A methionine in a loop of the target, an SRPBCC family protein from Mycobacteriaceae, lay against both the first and third helices of a 65-residue minibinder. All structures and binding outcomes described here came from structure prediction, not from experiment.

Target sequence: MATELRYDRWFLPLSVPLGLGPKHSVVRVQDGTLSVKFGWGFDAAIPVSSITDAKPSSERVLSWGAHGFRGRWLVNGSSKGIVEMTINPPARARVMGMPTKLKQLYVSVTDPDALIKAVTAKA

Starting binder sequence: SPDSEAAEELLNWMARFAGGKKKSKRSALRMIRYLRRKVRRVKHREFRRRALRALAILAGWARAR

Modelled complex:
């Protein structure tokens, strides 16, 4: 299963020249692993077995790109289509190439229902 | 680690800058100067190169505001 990070049109002239645009971004579930990449700014490989909850987020976003504190990260190019995922045990992620532990991820995607289904399915 | 702290601080600031906060040009340029100084001390070579280039681009956009 694959979807895309959702990019608002206004965010493209900012994100693309920085190397953070859609060409360098991934949201994919393959072989029991969720891969999330936001250019060179954020990447994570999350075992689906570690995703203990996945649901639509109703929280307002006040930032675009990647933003986080203490293992909680928002990765978004849009305020729409945000999926909130709880991850236990914490997954490995990289913030601008630097290792960090990921406990919770909010990600804005073009098909949030497909992502939720893929990480919670018993297929 | 000092390198990881610099990376998180830069990325978090870039995300807030992108969110369209209408701060003054002076405030944005001051933060960019601070971040550039911090990034220059980072040991991770590839991060340092990419981060300095990103900050130069962002400075150009801050001046154009």
């Amino acid at each position: 299963m694959a979807t895309e990070l959702r990019y608002d049109r206004w965010f493209l002239p900012l994100s693309v020249p920085l190397g953070l645009g859609p060409k360098h971004s991934v949201v994919r579930v393959q072989d029991g692993t969720l891969s999330v990449k936001f250019g060179w700014g954020f990447d994570a490989a999350i075992p689906v077995s570690s995703i203990t909850d996945a649901k639509p987020s109703s929280e307002r976003v006040l930032s675009w790109g990647a933003h986080g504190f203490r293992g909680r990260w928002l990765v978004n190019g849009s305020s729409k289509g945000i999926v909130e995922m709880t991850i236990n045990p914490p997954a490995r992620a990289r913030v601008m190439g630097m290792p960090t532990k990921l406990k919770q991820l909010y990600v804005s995607v073009t098909d949030p229902d497909a992502l939720i289904k893929a990480v919670t399915a018993k297929a | 680690s000092p390198d990881s702290e610099a990376a998180e601080e830069l990325l978090n600031w870039m995300a807030r800058f992108a969110g369209g906060k209408k701060k003054s040009k002076r405030s944005a340029l001051r933060m960019i100067r601070y971040l550039r100084r911090k990034v220059r001390r980072v040991k991770h070579r590839e991060f340092r190169r990419r981060a300095l280039r990103a900050l130069a681009i962002l400075a150009g956009w801050a001046r154009a505001r």

That methionine, Met96, touched binder Leu10, Leu11 and Phe47. The binder's first helix also ran along target residues Trp64 to Gly68, while its third helix covered target Leu14, Pro17, Leu18 and Trp40. Each variant was made from, and compared with, the parent, meaning the best design up to that point.

Changing binder Ala18 to Leu and Lys21 to Met gave a far better predicted binder. In the first helix, Ala18 had rested on target Phe11, and the longer leucine also reached target Leu14 and Leu18. Loop position 21 made no lasting contact in either form, so fuller coverage of this nonpolar patch was the likelier cause. This variant became the parent.

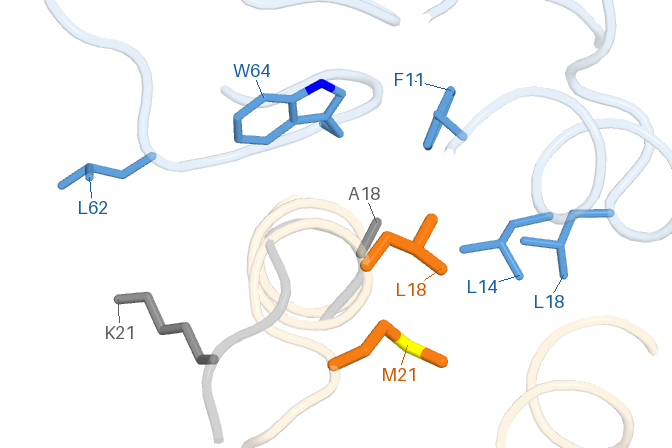
Ala18 to Leu and Lys21 to Met, with old side chains gray, new ones orange, and target residues including Phe11, Leu14 and Leu18 blue. Only one of the repeated predictions is pictured each time, with dashes for its possible hydrogen bonds; a bond that most other predictions lack is treated as absent in the text.

Leu11 to Ile with Ala15 to Phe, both in the first helix, scored far below the parent. Leu11 had nestled among target Gly41, Ala66, Trp73, Val95 and Met96, and Ala15 had shared a backbone hydrogen bond with target Trp64. The variant could not be placed reliably. A phenyl ring may not have fitted where the backbones met, and β-branched isoleucine suits a helix less well than leucine.

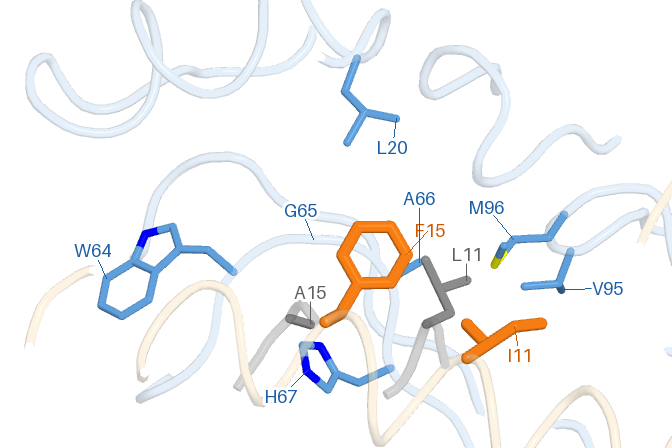
Leu11 to Ile and Ala15 to Phe, near target Trp64, Gly65, Ala66 and Met96.

Leu11 to Gln and Gly19 to Tyr were computed to be strongly unfavorable. Glutamine hydrogen-bonded to the backbone of target Gly41 but let go of Trp73. Further along the helix, tyrosine lay against target Leu62, Ser63 and Trp64, where glycine had hardly made contact. The cost of burying a polar amide may have outweighed these additions, though the tyrosine could also have been responsible.

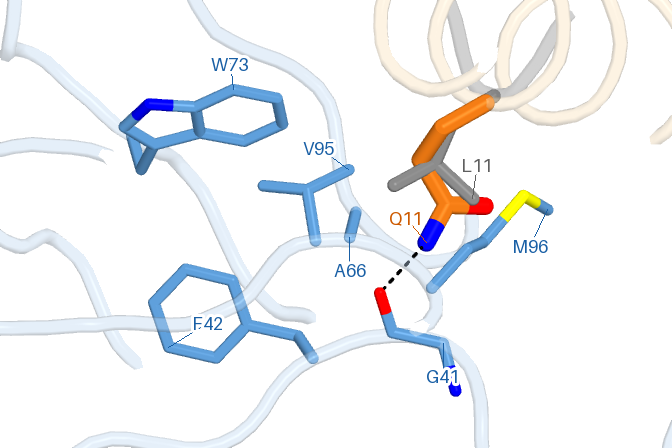
Leu11 to Gln among target Gly41, Ala66, Trp73, Val95 and Met96.

In the third helix, Ala54 to Leu and Leu58 to Pro made a much poorer predicted binder. Ala54 had grazed target Leu18 and Trp40, and Leu58 had leaned on target Leu18. No dependable complex emerged. Proline lacks the amide hydrogen that a helix needs and plausibly distorted this one, while the larger residue at 54 may have added crowding.

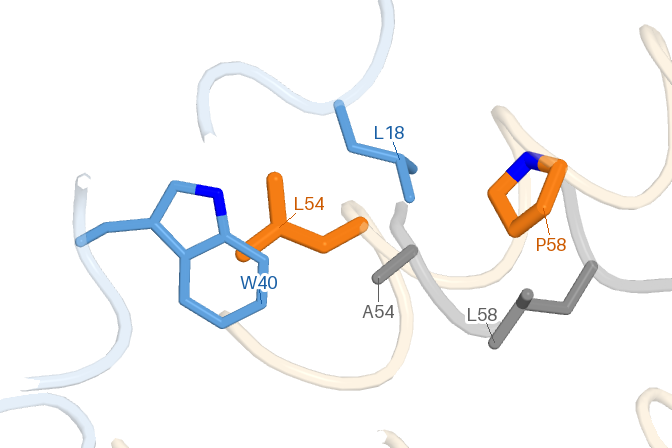
Ala54 to Leu and Leu58 to Pro beside target Leu18 and Trp40.

Arg50 to Glu together with Leu58 to Phe was expected to hurt badly. These third-helix positions kept their respective target partners, Trp40 and Leu18. Elsewhere, binder Met14 and Ala54 gained contact with Trp40, while binder Ala15 slipped off target Gly65. The contacts did not explain so large a loss.

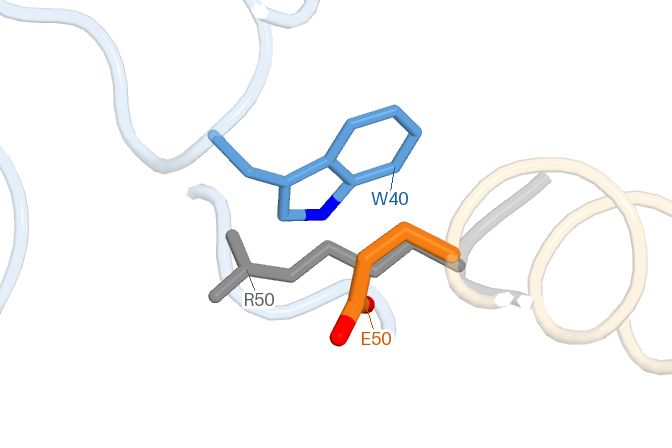
Arg50 to Glu beside target Trp40.

The variant pairing Met14 to Val with Leu58 to Phe scored far below the parent. In the first helix, Met14 had only brushed target Leu18, Leu20 and Met96, and the new arrangement was too uncertain to interpret. Phe58 had now appeared in two poor variants, which cast suspicion on its rigid ring, but valine's shorter reach and low helix propensity could also have mattered.

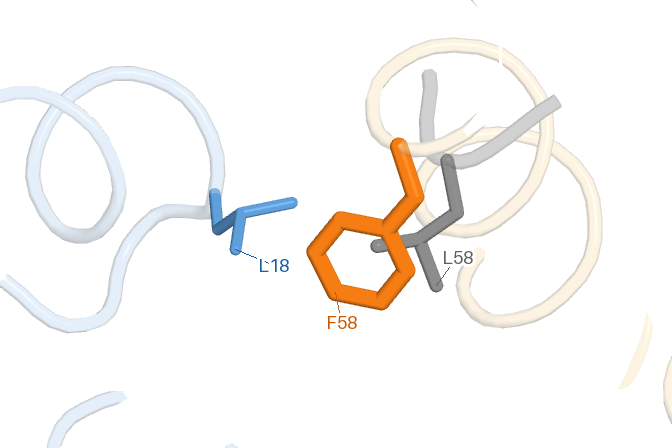
Leu58 to Phe beside target Leu18.

Leu58 to Met and Ala59 to Glu were computed to be favorable. Methionine touched target Leu18 as leucine had, and neither residue at the neighboring position 59 engaged the target steadily. The contacts offered no clear reason for the gain, although a more flexible side chain or a more polar helix surface might have helped. Both edits were carried forward.

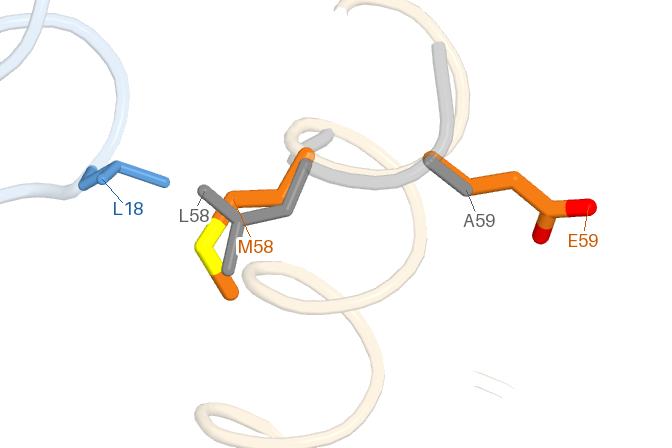
Leu58 to Met and Ala59 to Glu, shown with target Leu18.

Ala51 to Trp and Ala54 to His produced a far poorer predicted binder. Both third-helix alanines had been just within reach of target Trp40, and Ala54 also of target Leu18. The variant found no convincing placement, suggesting that the space around these methyl groups could not take both rings.

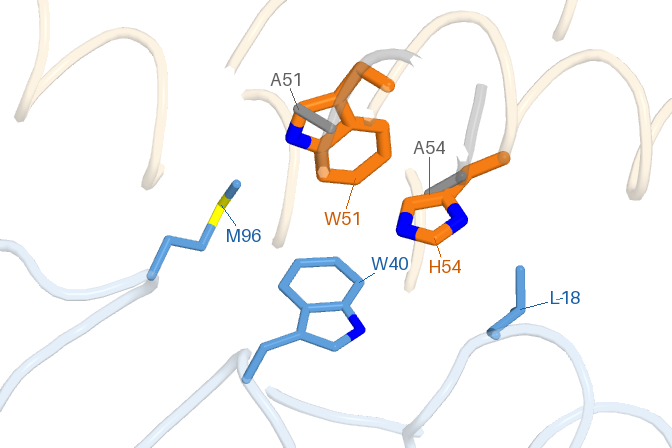
Ala51 to Trp and Ala54 to His near target Leu18, Trp40 and Met96.

With Leu11 to Ala and Ile57 to Val, the design scored above the parent. Alanine retained only Met96 of the leucine's target partners, and valine preserved the third-helix contact with target Leu18. New hydrogen bonds joined binder Ser4 to the backbone of target Pro99, and binder Glu8 to target Thr100. The smaller side chains may have let the first helix settle more comfortably, though neither edit was tested alone. This variant became the parent.

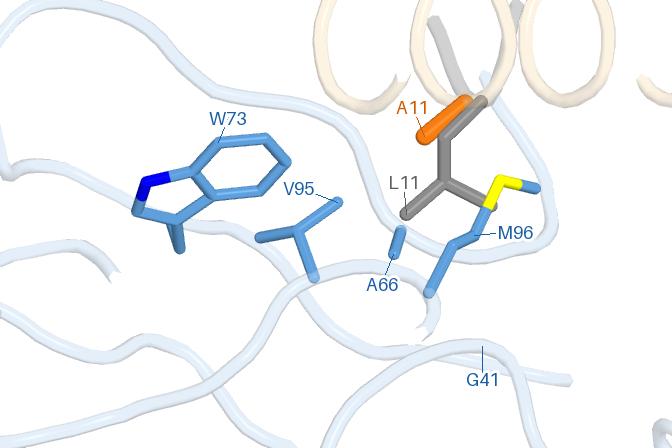
Leu11 to Ala among target Gly41, Ala66, Trp73, Val95 and Met96.

Arg16 to Asn and Leu18 to Trp, in the first helix, left predicted binding about the same. Tryptophan kept target Phe11 and Leu18, added Trp10, Leu14 and Trp64, and hydrogen-bonded to the Trp64 backbone. Asparagine, however, scarcely reached target His67, on which arginine had rested. A gain and a loss may have cancelled, and the parent was retained.

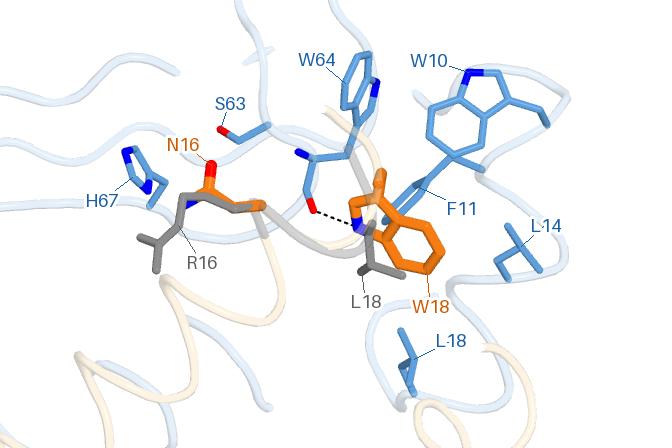
Arg16 to Asn and Leu18 to Trp with target Trp10, Phe11, Trp64 and His67.

Leu10 to Lys and Arg16 to Lys were expected to hurt severely. These first-helix residues had lain against target Met96 and His67, respectively, and the variant yielded no trustworthy model of the complex. Putting a charge against methionine seemed the harsher change, since position 16 stayed positive, but the effects were not separated.

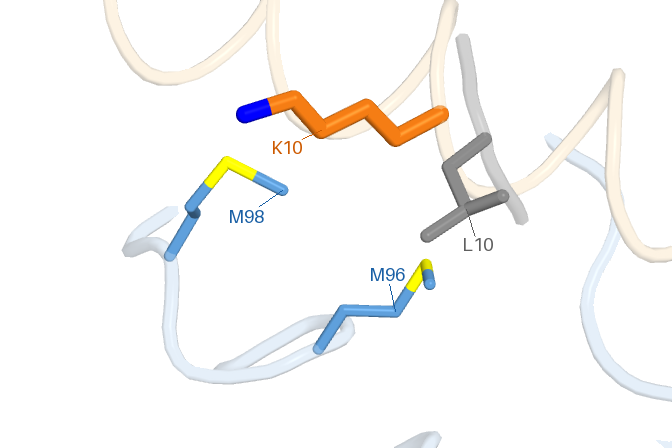
Leu10 to Lys near target Met96 and Met98.

Changing Glu8 to Phe and Asn12 to Ile was computed to be highly unfavorable. Glu8 had contacted target Trp73 and Val95 while hydrogen-bonding to Thr100. One helical turn away, Asn12 had touched target His67 and bonded to the Gly68 backbone. Neither new side chain could form such bonds, which may be why the binder's position became uncertain.

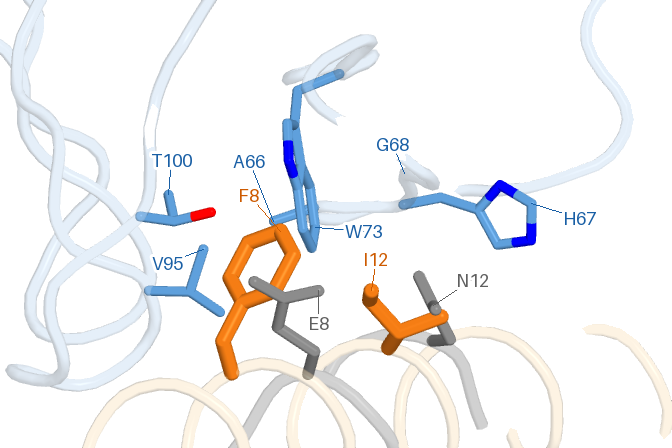
Glu8 to Phe and Asn12 to Ile, laid onto the parent's pose, with target His67, Gly68, Trp73 and Thr100.

Asn12 to Tyr with Trp61 to Leu scored far below the parent. Tyrosine stayed against target His67 but lost the bond to Gly68. In the third helix, Trp61 had spanned target Leu14, Pro17 and Leu18, whereas leucine reached only Leu14. The bond from binder Ser4 to target Pro99 also disappeared, so both polar and nonpolar losses probably contributed.

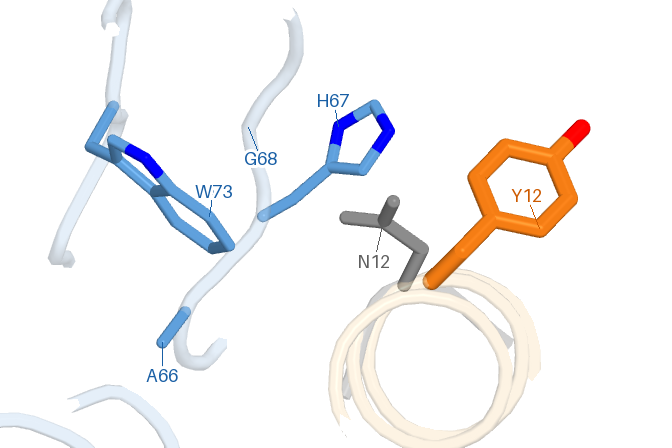
Asn12 to Tyr beside target Ala66, His67, Gly68 and Trp73.

The loop edits Met21 to Lys and Val42 to Asn scored roughly level with the parent. Position 21 still had no regular partner, and position 42 only skimmed target Met98 before and after. Binder Asp3 lost its contact with Met98 at no evident cost. Neither edit was kept, but the tolerance of Lys21 supported the idea that binder Leu18 had supplied the earlier gain.

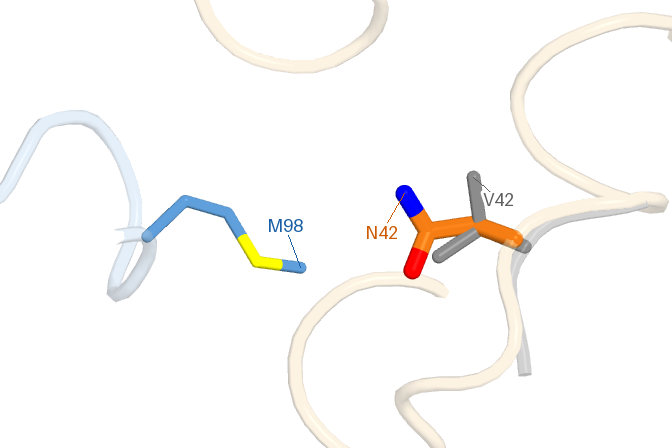
Val42 to Asn near target Met98.

Ser4 to Tyr and Ala7 to Phe, early in the first helix, gave a much poorer predicted binder. Ser4 had bonded to target Pro99 and Ala7 had touched target Met98. The binder now sat differently, with tyrosine meeting target Trp73 and the Gly68 backbone, and phenylalanine lying among target Leu20, Trp40, Gly41, Ala66 and Met96. The rings apparently found partners only by abandoning the parent's arrangement.

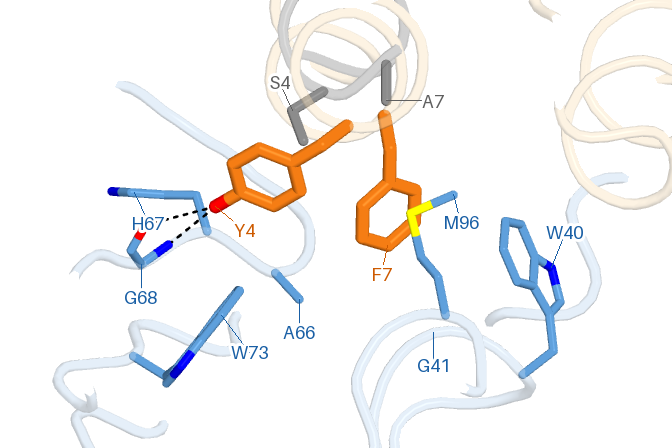
Ser4 to Tyr and Ala7 to Phe, with the parent laid onto the new pose, near target Trp40, Gly68, Trp73 and Met96.

His44 to Ser and Ala54 to Leu were computed to be unfavorable. The loop histidine had rested on target Met98, which serine hardly reached, while leucine made fuller contact with target Leu18 and Trp40 than alanine had. Either the loss at Met98 or crowding under the third helix could have accounted for the decline.

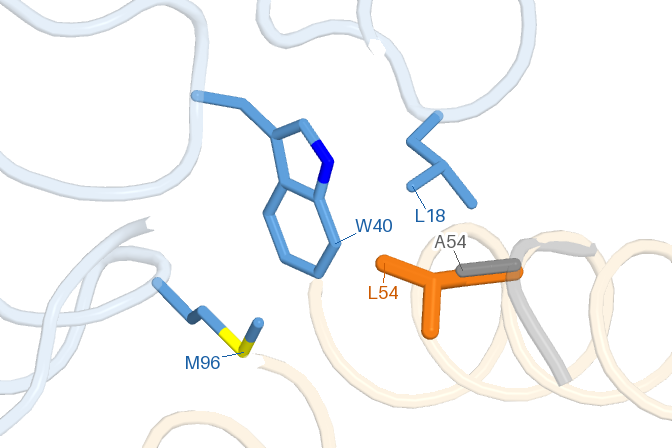
Ala54 to Leu near target Leu18, Trp40 and Met96.

The best design overall carried Leu11 to Ala, Ala18 to Leu, Lys21 to Met, Ile57 to Val, Leu58 to Met and Ala59 to Glu. It was a far better predicted binder than the start, and its interface was modelled with confidence.

Final binder sequence: SPDSEAAEELANWMARFLGGMKKSKRSALRMIRYLRRKVRRVKHREFRRRALRALAVMEGWARAR

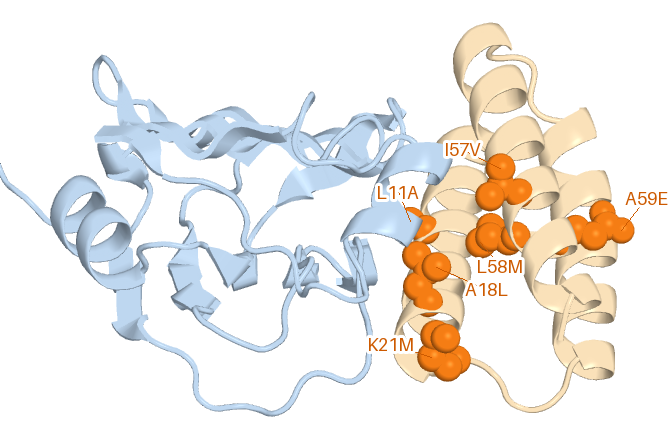
The final complex, with the target pale blue, the binder pale orange, and side chains that differ from the start as orange spheres.

Because edits came in pairs, the preferences at single positions remained inferences. In the binder's first helix, the predictions favored small residues at 4, 7, 11 and 15, with hydrogen bonds from Ser4, Glu8, Asn12 and the Ala15 backbone to target Pro99, Thr100, Gly68 and Trp64, respectively. They favored nonpolar cover for target Met96 from binder Leu10, Met14 and Phe47, and a large nonpolar residue at binder position 18 against target Phe11. Binder Arg16 lay on target His67, and His44 on target Met98. In the third helix, the preferred set was Arg50 against target Trp40, alanines at 51 and 54, valine at 57, methionine at 58, and a broad tryptophan at 61 across the target's helix.

The predictions disfavored variants that put rings in place of the small interface residues, charged or polar groups at 10 or 11, or proline or phenylalanine at 58, as well as those that gave up the Asn12 hydrogen bond. Added bulk appeared useful at binder position 18, but elsewhere the predictions generally favored a close fit with its hydrogen bonds intact.